The binder covers a largely hydrophobic surface of a DNA 3'-5' helicase from Pteriomorphia, possibly a single domain of the enzyme. Two target strands run through this site, bordered by helices and polar loops.

Target sequence: MATERAIEKVLKDFNIASLKEEQKEILLTAFQKKDCMAVLPTGYGKSLPYQLLIPLRRELLTSEDPSSVGKIIVCSPIIALMQDQVDRLNNIPNLKAVYKGESTEGDHAIEQGKFDYLFASPEALVGDSGFRQTLKGFQVDTIVVDECHTMCT

Starting minibinder, 67 residues: NILVNIDQDVFDDYKKGDSKYFRRLIKLVLRIARAFDLNIDLRVIALDGTDETFTEEDLEAIAASSN

Co-folded model of the target and the binder:
Amino acid sequence: MATERAIEKVLKDFNIASLKEEQKEILLTAFQKKDCMAVLPTGYGKSLPYQLLIPLRRELLTSEDPSSVGKIIVCSPIIALMQDQVDRLNNIPNLKAVYKGESTEGDHAIEQGKFDYLFASPEALVGDSGFRQTLKGFQVDTIVVDECHTMCT
Amino acid sequence: NILVNIDQDVFDDYKKGDSKYFRRLIKLVLRIARAFDLNIDLRVIALDGTDETFTEEDLEAIAASSN
């Protein structure tokens, strides 16, 4: 009951009436910090479960340190998609999203840990050990691999 | 924890024996998991209600496949 009310509350901030059954299952699985592979068609809303995670954790978790609600890293291969997702998340009250390479100010925010969601390419996350060392200094609760390579060859 | 988003088309192709794109995604997942010291136990959530799980060992076998 408390979880359902919290989900309804955070959905209002996203202007969404309800979650599809599979979206809710993915969200709740990730909320419990269990690993999952979400297999859904294009356009079904695979991004929404992870976009709701931090808002949901904030609504339901009692924290002695509010900054201890961990960060989410999203591995995404396409800069245009990262920009769209960052823009959407930044329109949500009390959320801060950045992508690696967005701007000098954005990269500075990353170094200071002033973000909730970080979008980065596979090349940055896998190939840049200094960047990974920076990220390992933060509490990262969930890593999302959002790899849309169905059209890549 | 880790969440992997995959398009239905890629998973369907894997089930039909065409695992090229699925294997590329799995290699990336393993590299990310290694880079961030994650243990992996992926429960599949899909429209058809499948009850599959991919352990790290399962993923390594898929990534090593050349077929």

The binder's first strand lies between target segments Cys36–Leu40 and Ile143–Val145, hydrogen bonding to both backbones. Its second strand pairs with target Asp35–Val39, and its second helix reaches target Pro122–Lys136. Every structure and binding effect described here is predicted by computation, not measured. Each step changes the best design so far, and is carried forward only if it improves on that design.

## Step 1: L3R/A35L

L3R/A35L leaves predicted binding about level. In the first strand, binder Arg3 trades leucine's contacts with target Tyr50 and Val144 for a hydrogen bond to the Lys46 backbone. In the second helix, Leu35 additionally reaches target Val126. Gains and losses may offset each other.

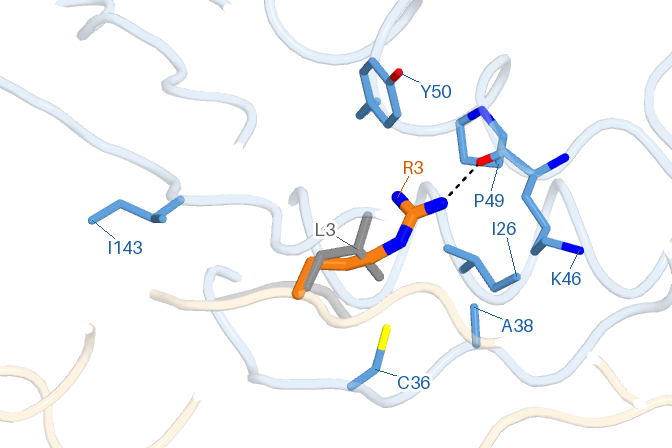
L3R beside target Ile26, Cys36, Lys46 and Tyr50, with the old side chain gray, the new one orange and target residues blue. The close-ups each come from a single predicted structure, whose polar contacts are dashed; the text follows the consensus of the predictions, so the two can differ.

## Step 2: L3Y/F11Y

The calculation has no real preference for L3Y/F11Y. Binder Tyr3 keeps leucine's partners, adds target Ala30 and hydrogen bonds to the Tyr50 backbone. Tyr11, in the first helix, meets target Val39 as phenylalanine does. The added contacts bring no evident return.

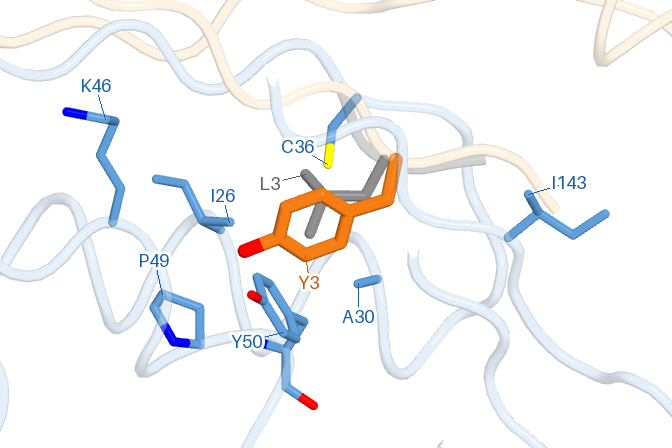
L3Y among target Ile26, Ala30, Cys36 and Tyr50.

## Step 3: Q8I/Y21T

Q8I/Y21T performs much like the starting design in silico. In the first helix, binder Ile8 extends its nonpolar contact from target Pro41 to Val39 and Leu40, retaining the backbone bond to Leu40. In the second helix, Thr21 rests against target His149, which tyrosine only grazes.

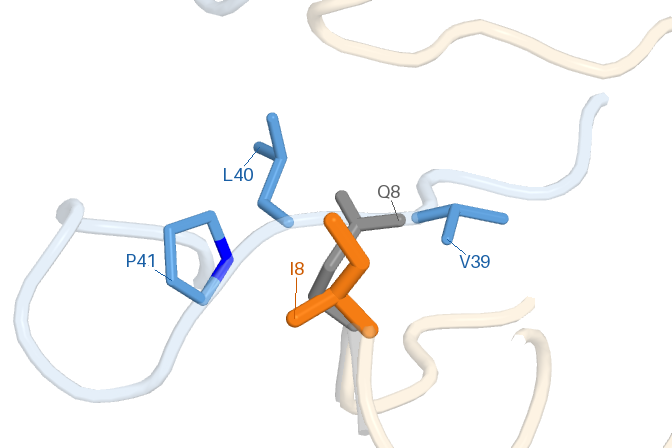
Q8I next to target Val39, Leu40 and Pro41.

## Step 4: K20R/N39H

With K20R/N39H, the design is about equally likely to bind, by the model. Binder position 20, in the second helix, has no lasting target contact with either basic residue, and loop position 39 only brushes target Asp35. Both seem too peripheral to matter much.

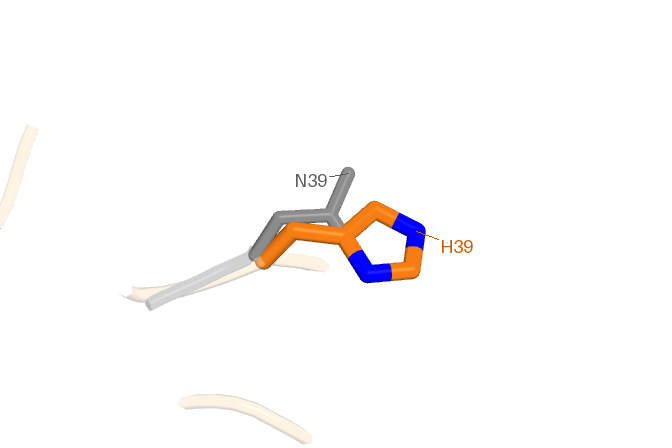
N39H, with no target residue near enough to be drawn.

## Step 5: L3Y/Y21F

L3Y/Y21F makes no clear difference to the prediction. Binder Tyr3 repeats its contacts from step 2, while Phe21 loses tyrosine's faint touch on target His149 and Thr153. Two similar outcomes suggest that an aromatic ring at position 3 is tolerated without helping.

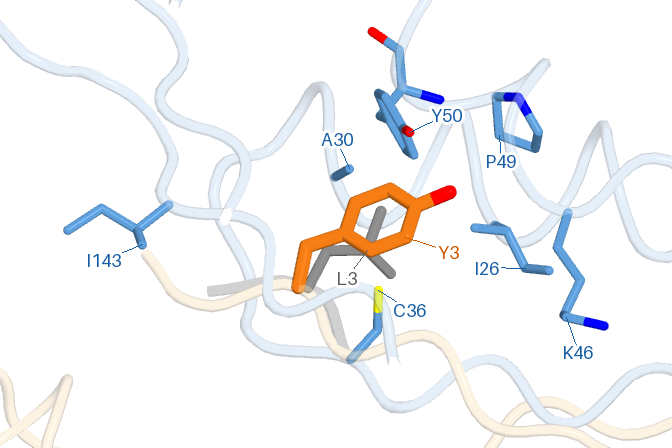
L3Y with target Ile26, Ala30, Lys46 and Tyr50.

## Step 6: F22H/L47F

F22H/L47F is a poorer predicted binder and is dropped. In the second helix, binder Phe22 lies against target Met37, whereas the smaller, more polar histidine hardly reaches it. Loop residue Phe47 gains a backbone bond to target Val39 but loses leucine's contact with Glu22. Weaker covering of the methionine is a plausible cause, though neither change is tested alone.

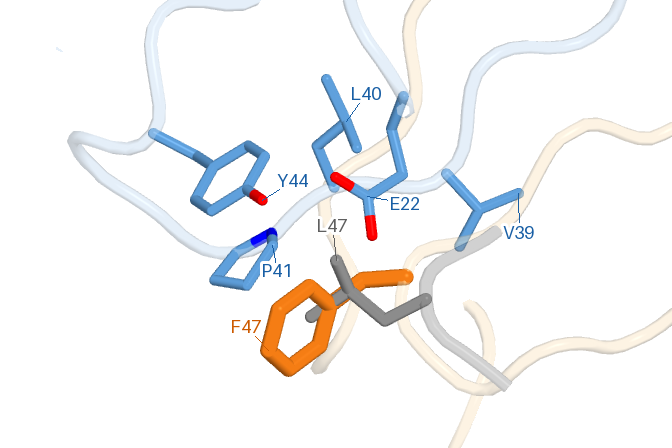
L47F near target Glu22, Val39, Leu40, Pro41 and Tyr44.

## Step 7: D41P/F54I

D41P/F54I is disfavored by the calculation. In the second strand, binder Asp41 makes a backbone hydrogen bond to target Asp35, which disappears with proline, a residue lacking an amide hydrogen. Ile54, in the third strand, still meets target Met37, but binder Phe22 no longer does. A disturbed strand edge or looser packing around the methionine could be responsible.

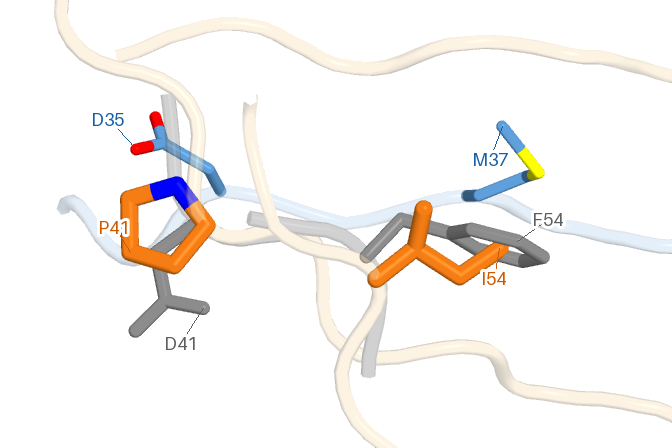
F54I and D41P with target Asp35 and Met37.

## Step 8: N5L/Y21R

N5L/Y21R roughly ties with the starting design in silico. In the first strand, binder Leu5 gives up asparagine's hydrogen bond to the target Lys46 backbone, adding contacts with Tyr50 and Val144 and a backbone bond to Glu147. Arg21 only skims target Thr150. Nonpolar contact may compensate for the lost polar bond.

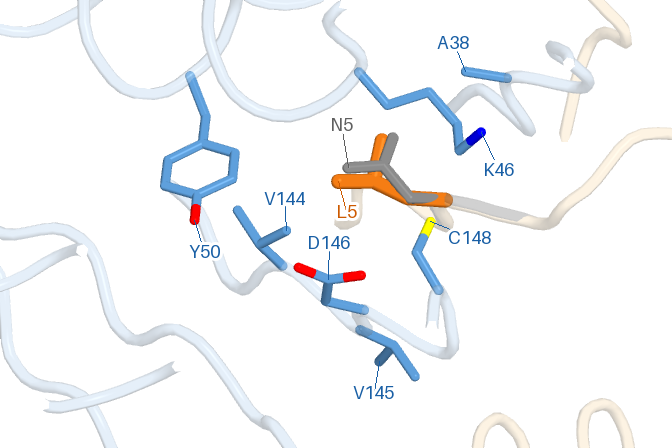
N5L among target Lys46, Tyr50, Val144 and Asp146.

## Step 9: I6L/L25V

Predicted binding is essentially unchanged by I6L/L25V. Binder Leu6, in the first strand, keeps target Met37 and Val39, and Val25, in the second helix, keeps target Glu147. Binder Val44 and Phe54 lose touch with Met37, so not every contact with that methionine appears essential.

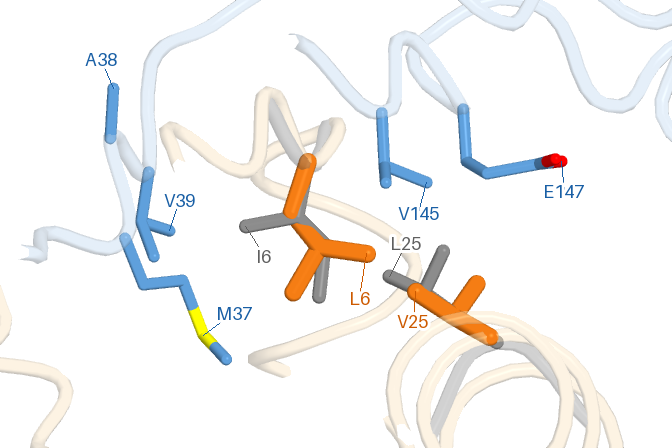
I6L and L25V near target Met37, Val39 and Glu147.

## Step 10: L28V/A35Q

L28V/A35Q, both in the second helix, is neither favored nor disfavored by the calculation. Shortening binder residue 28 shifts its contact from target Pro122 to Cys148, and Gln35 adds a hydrogen bond to target Arg132. Such a bond competes with water, which may limit its value.

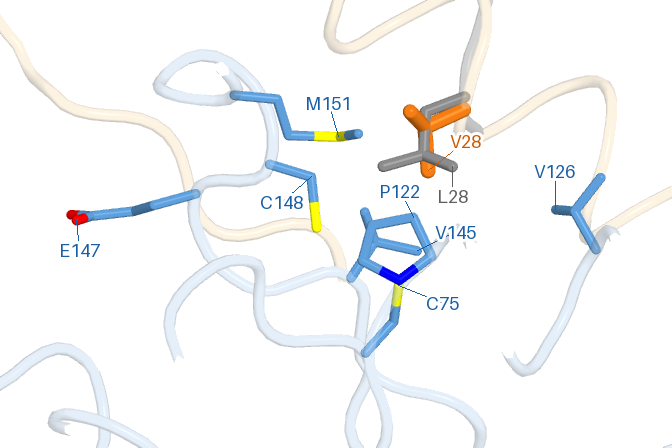
L28V with target Pro122, Val126 and Cys148.

## Step 11: Y21R/L47P

Y21R/L47P yields a comparable predicted binder. Binder Arg21 has no persistent target partner. Pro47 retains target Glu22 and Leu40 but releases Pro41 and Tyr44, suggesting that this loop can spare some contact.

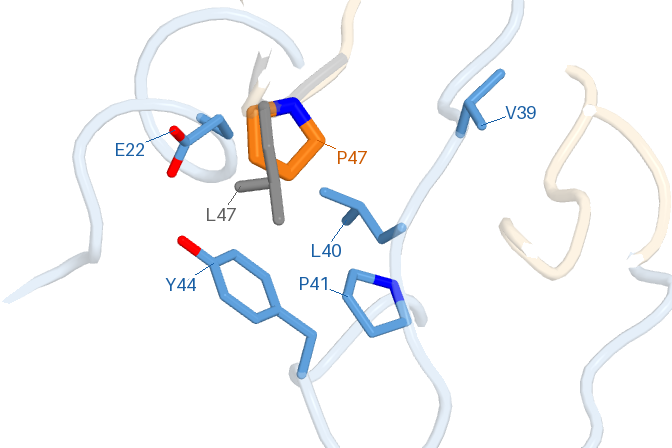
L47P beside target Glu22, Leu40, Pro41 and Tyr44.

## Step 12: V4L/I45L

V4L/I45L holds about even in silico, so the starting sequence remains the best design so far. Binder Leu4 additionally reaches target Val145, and Leu45 reaches target Thr29. Both strand residues keep their backbone pairing, which may matter more than their exact aliphatic shape.

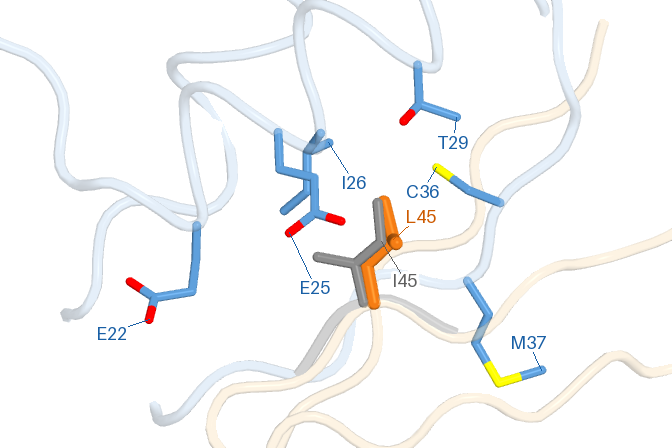
I45L against target Glu25, Ile26, Thr29 and Cys36.

## Step 13: I6V/Y21R

I6V/Y21R outperforms the starting design in silico and is carried forward. Binder Val6 loses isoleucine's contact with target Val39 but keeps Met37 and the backbone bonds to Ala38 and Leu40. Arg21 merely grazes target His149, and binder Leu28 gains target Cys75.

Y21R appears in steps 8 and 11 without a gain, which hints at valine, a compact residue well suited to strands. The changes are not separated, however, and the contacts offer no clear explanation.

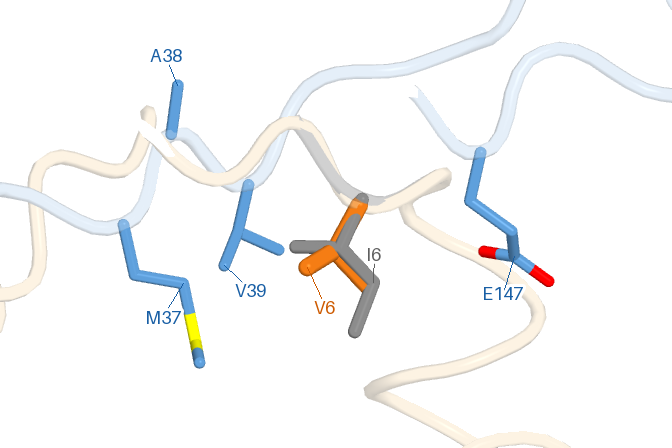
I6V with target Met37, Ala38 and Val39.

## Step 14: N1L/L25H

With N1L/L25H the design is more likely to bind, by the model, and it becomes the best design so far. At the start of the first strand, binder Leu1 forgoes asparagine's hydrogen bonds to target Lys34 and Thr142 and adds contacts with Ala30 and Asp35. Neighboring Leu3 shifts from target Ile26, Cys36 and Tyr50 toward Ala30 and Thr142. Binder His25 keeps target Glu147 and adds Val145.

A nonpolar strand tip may seat better here, and histidine may suit the border between a hydrophobic and an acidic residue. Either could supply the gain.

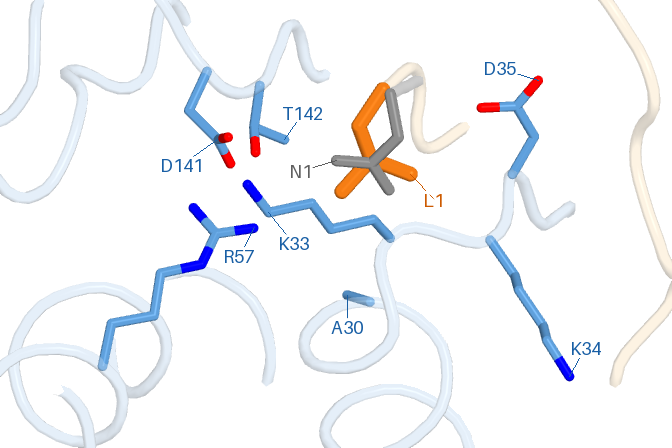
N1L among target Ala30, Lys33, Lys34, Asp35 and Thr142.

## Step 15: V4M/L42Y

The calculation rates V4M/L42Y about the same as the best design so far. Binder Met4 still touches target Met37, and Tyr42, in the second strand, still covers target Asp35, Cys36 and Met37. The larger side chains find no new partners.

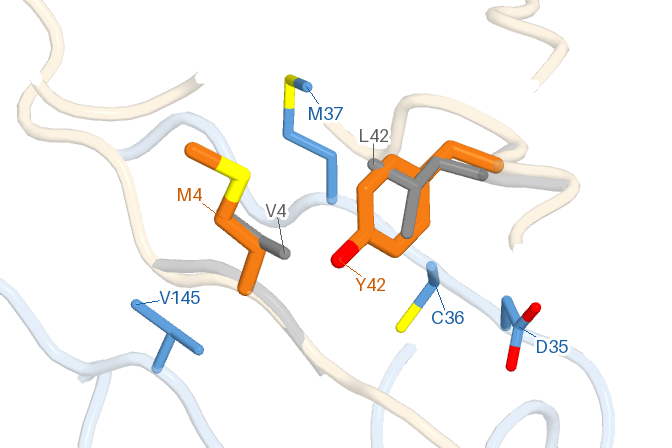
V4M and L42Y near target Asp35, Cys36 and Met37.

## Step 16: L1P/L3I

L1P/L3I gives a better predicted binder, and both changes are kept. Binder Pro1 retains target Ala30, Lys33, Lys34 and Thr142, while losing the Asp35 contact and the backbone bond to Asp141. Ile3 keeps leucine's partners and regains target Cys36. Proline's rigidity and isoleucine's preference for strands may steady this end of the binder, but their separate effects are unknown.

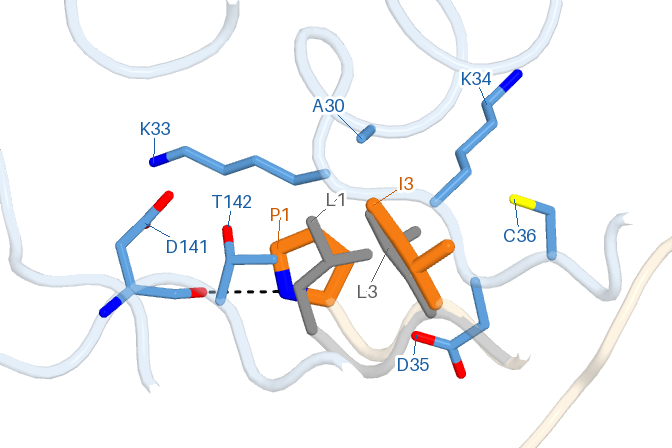
L1P and L3I with target Ala30, Lys33, Cys36 and Thr142.

## Step 17: N5L/D41R

N5L/D41R brings no appreciable shift in predicted binding. Binder Leu5 exchanges a hydrogen bond to target Asp146 for nonpolar contact with that residue, Tyr50 and Val144. Arg41 preserves the backbone bond to target Asp35 despite the charge reversal. Together with step 7, this suggests that the backbone matters more than charge at position 41.

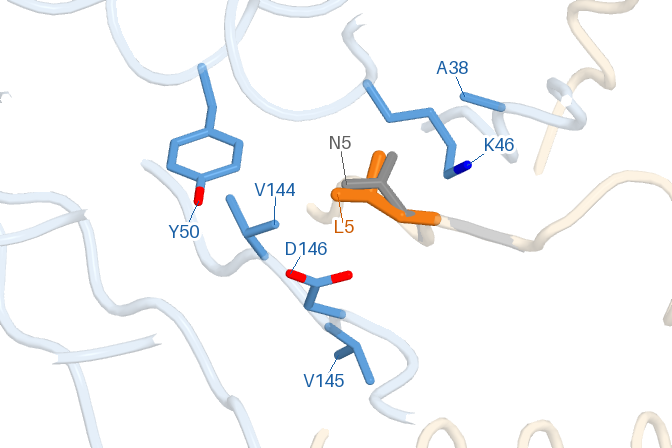
N5L beside target Lys46, Tyr50, Val144 and Asp146.

## Step 18: I2M/D41R

I2M/D41R is on a par with the best design so far in silico. In the first strand, binder Met2 trades side-chain contact with target Asp35 for Ile143, keeping Val145 and its backbone bonds. Arg41 again holds the bond to Asp35 without forming a salt bridge.

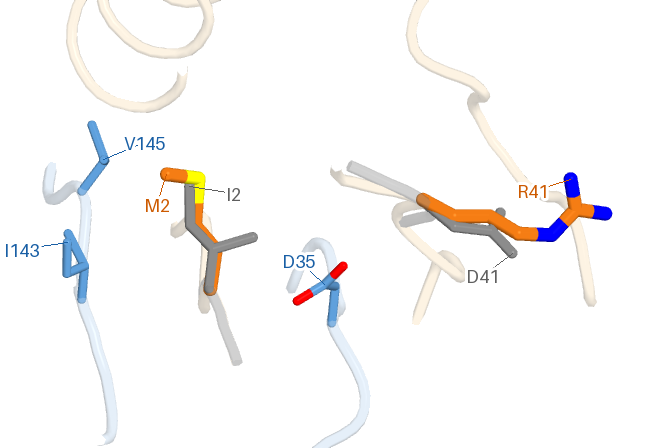
I2M and D41R with target Asp35, Ile143 and Val145.

## The final design

The best design overall comes from step 16 and carries N1P/L3I/I6V/Y21R/L25H. It is a far better predicted binder than the start, and its modelled interface is confident.

Final sequence: PIIVNVDQDVFDDYKKGDSKRFRRHIKLVLRIARAFDLNIDLRVIALDGTDETFTEEDLEAIAASSN

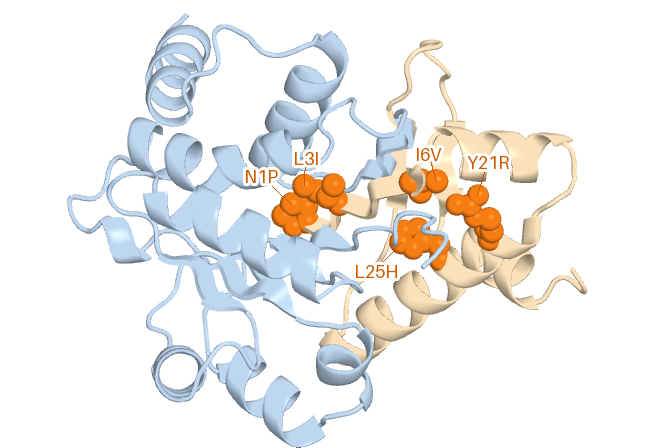
The final complex, with the target pale blue, the binder pale orange and side chains that differ from the start as orange spheres.

## What the target wants

The predictions favor a binder that pairs backbones with both target strands, through binder positions 1–6 and 43–45. The preferred first strand is compact and mostly nonpolar, with proline at 1, isoleucine at 3 and valine at 6. Binder Asn5 and Asp7 meet target Asp146 and Lys46, although leucine is tolerated at 5.

In the model, hydrophobic binder residues 4, 6, 22, 42, 44 and 54 surround target Met37. Binder Leu28, Val29 and Ile32 cover target Val145, and Phe36 sits among target Ile73, Leu125, Leu135 and Ile143. Histidine at 25 fits beside target Glu147, while binder positions 20, 21 and 39 contribute little direct contact.

The predictions argue against a polar residue at 22 and proline at 41, though each is tested only alongside another change, L47F and F54I respectively. Extra bulk at 3, 4, 35 or 42 shows no computed advantage, so well-fitted side chains on intact strand pairing are favored over simply adding contacts.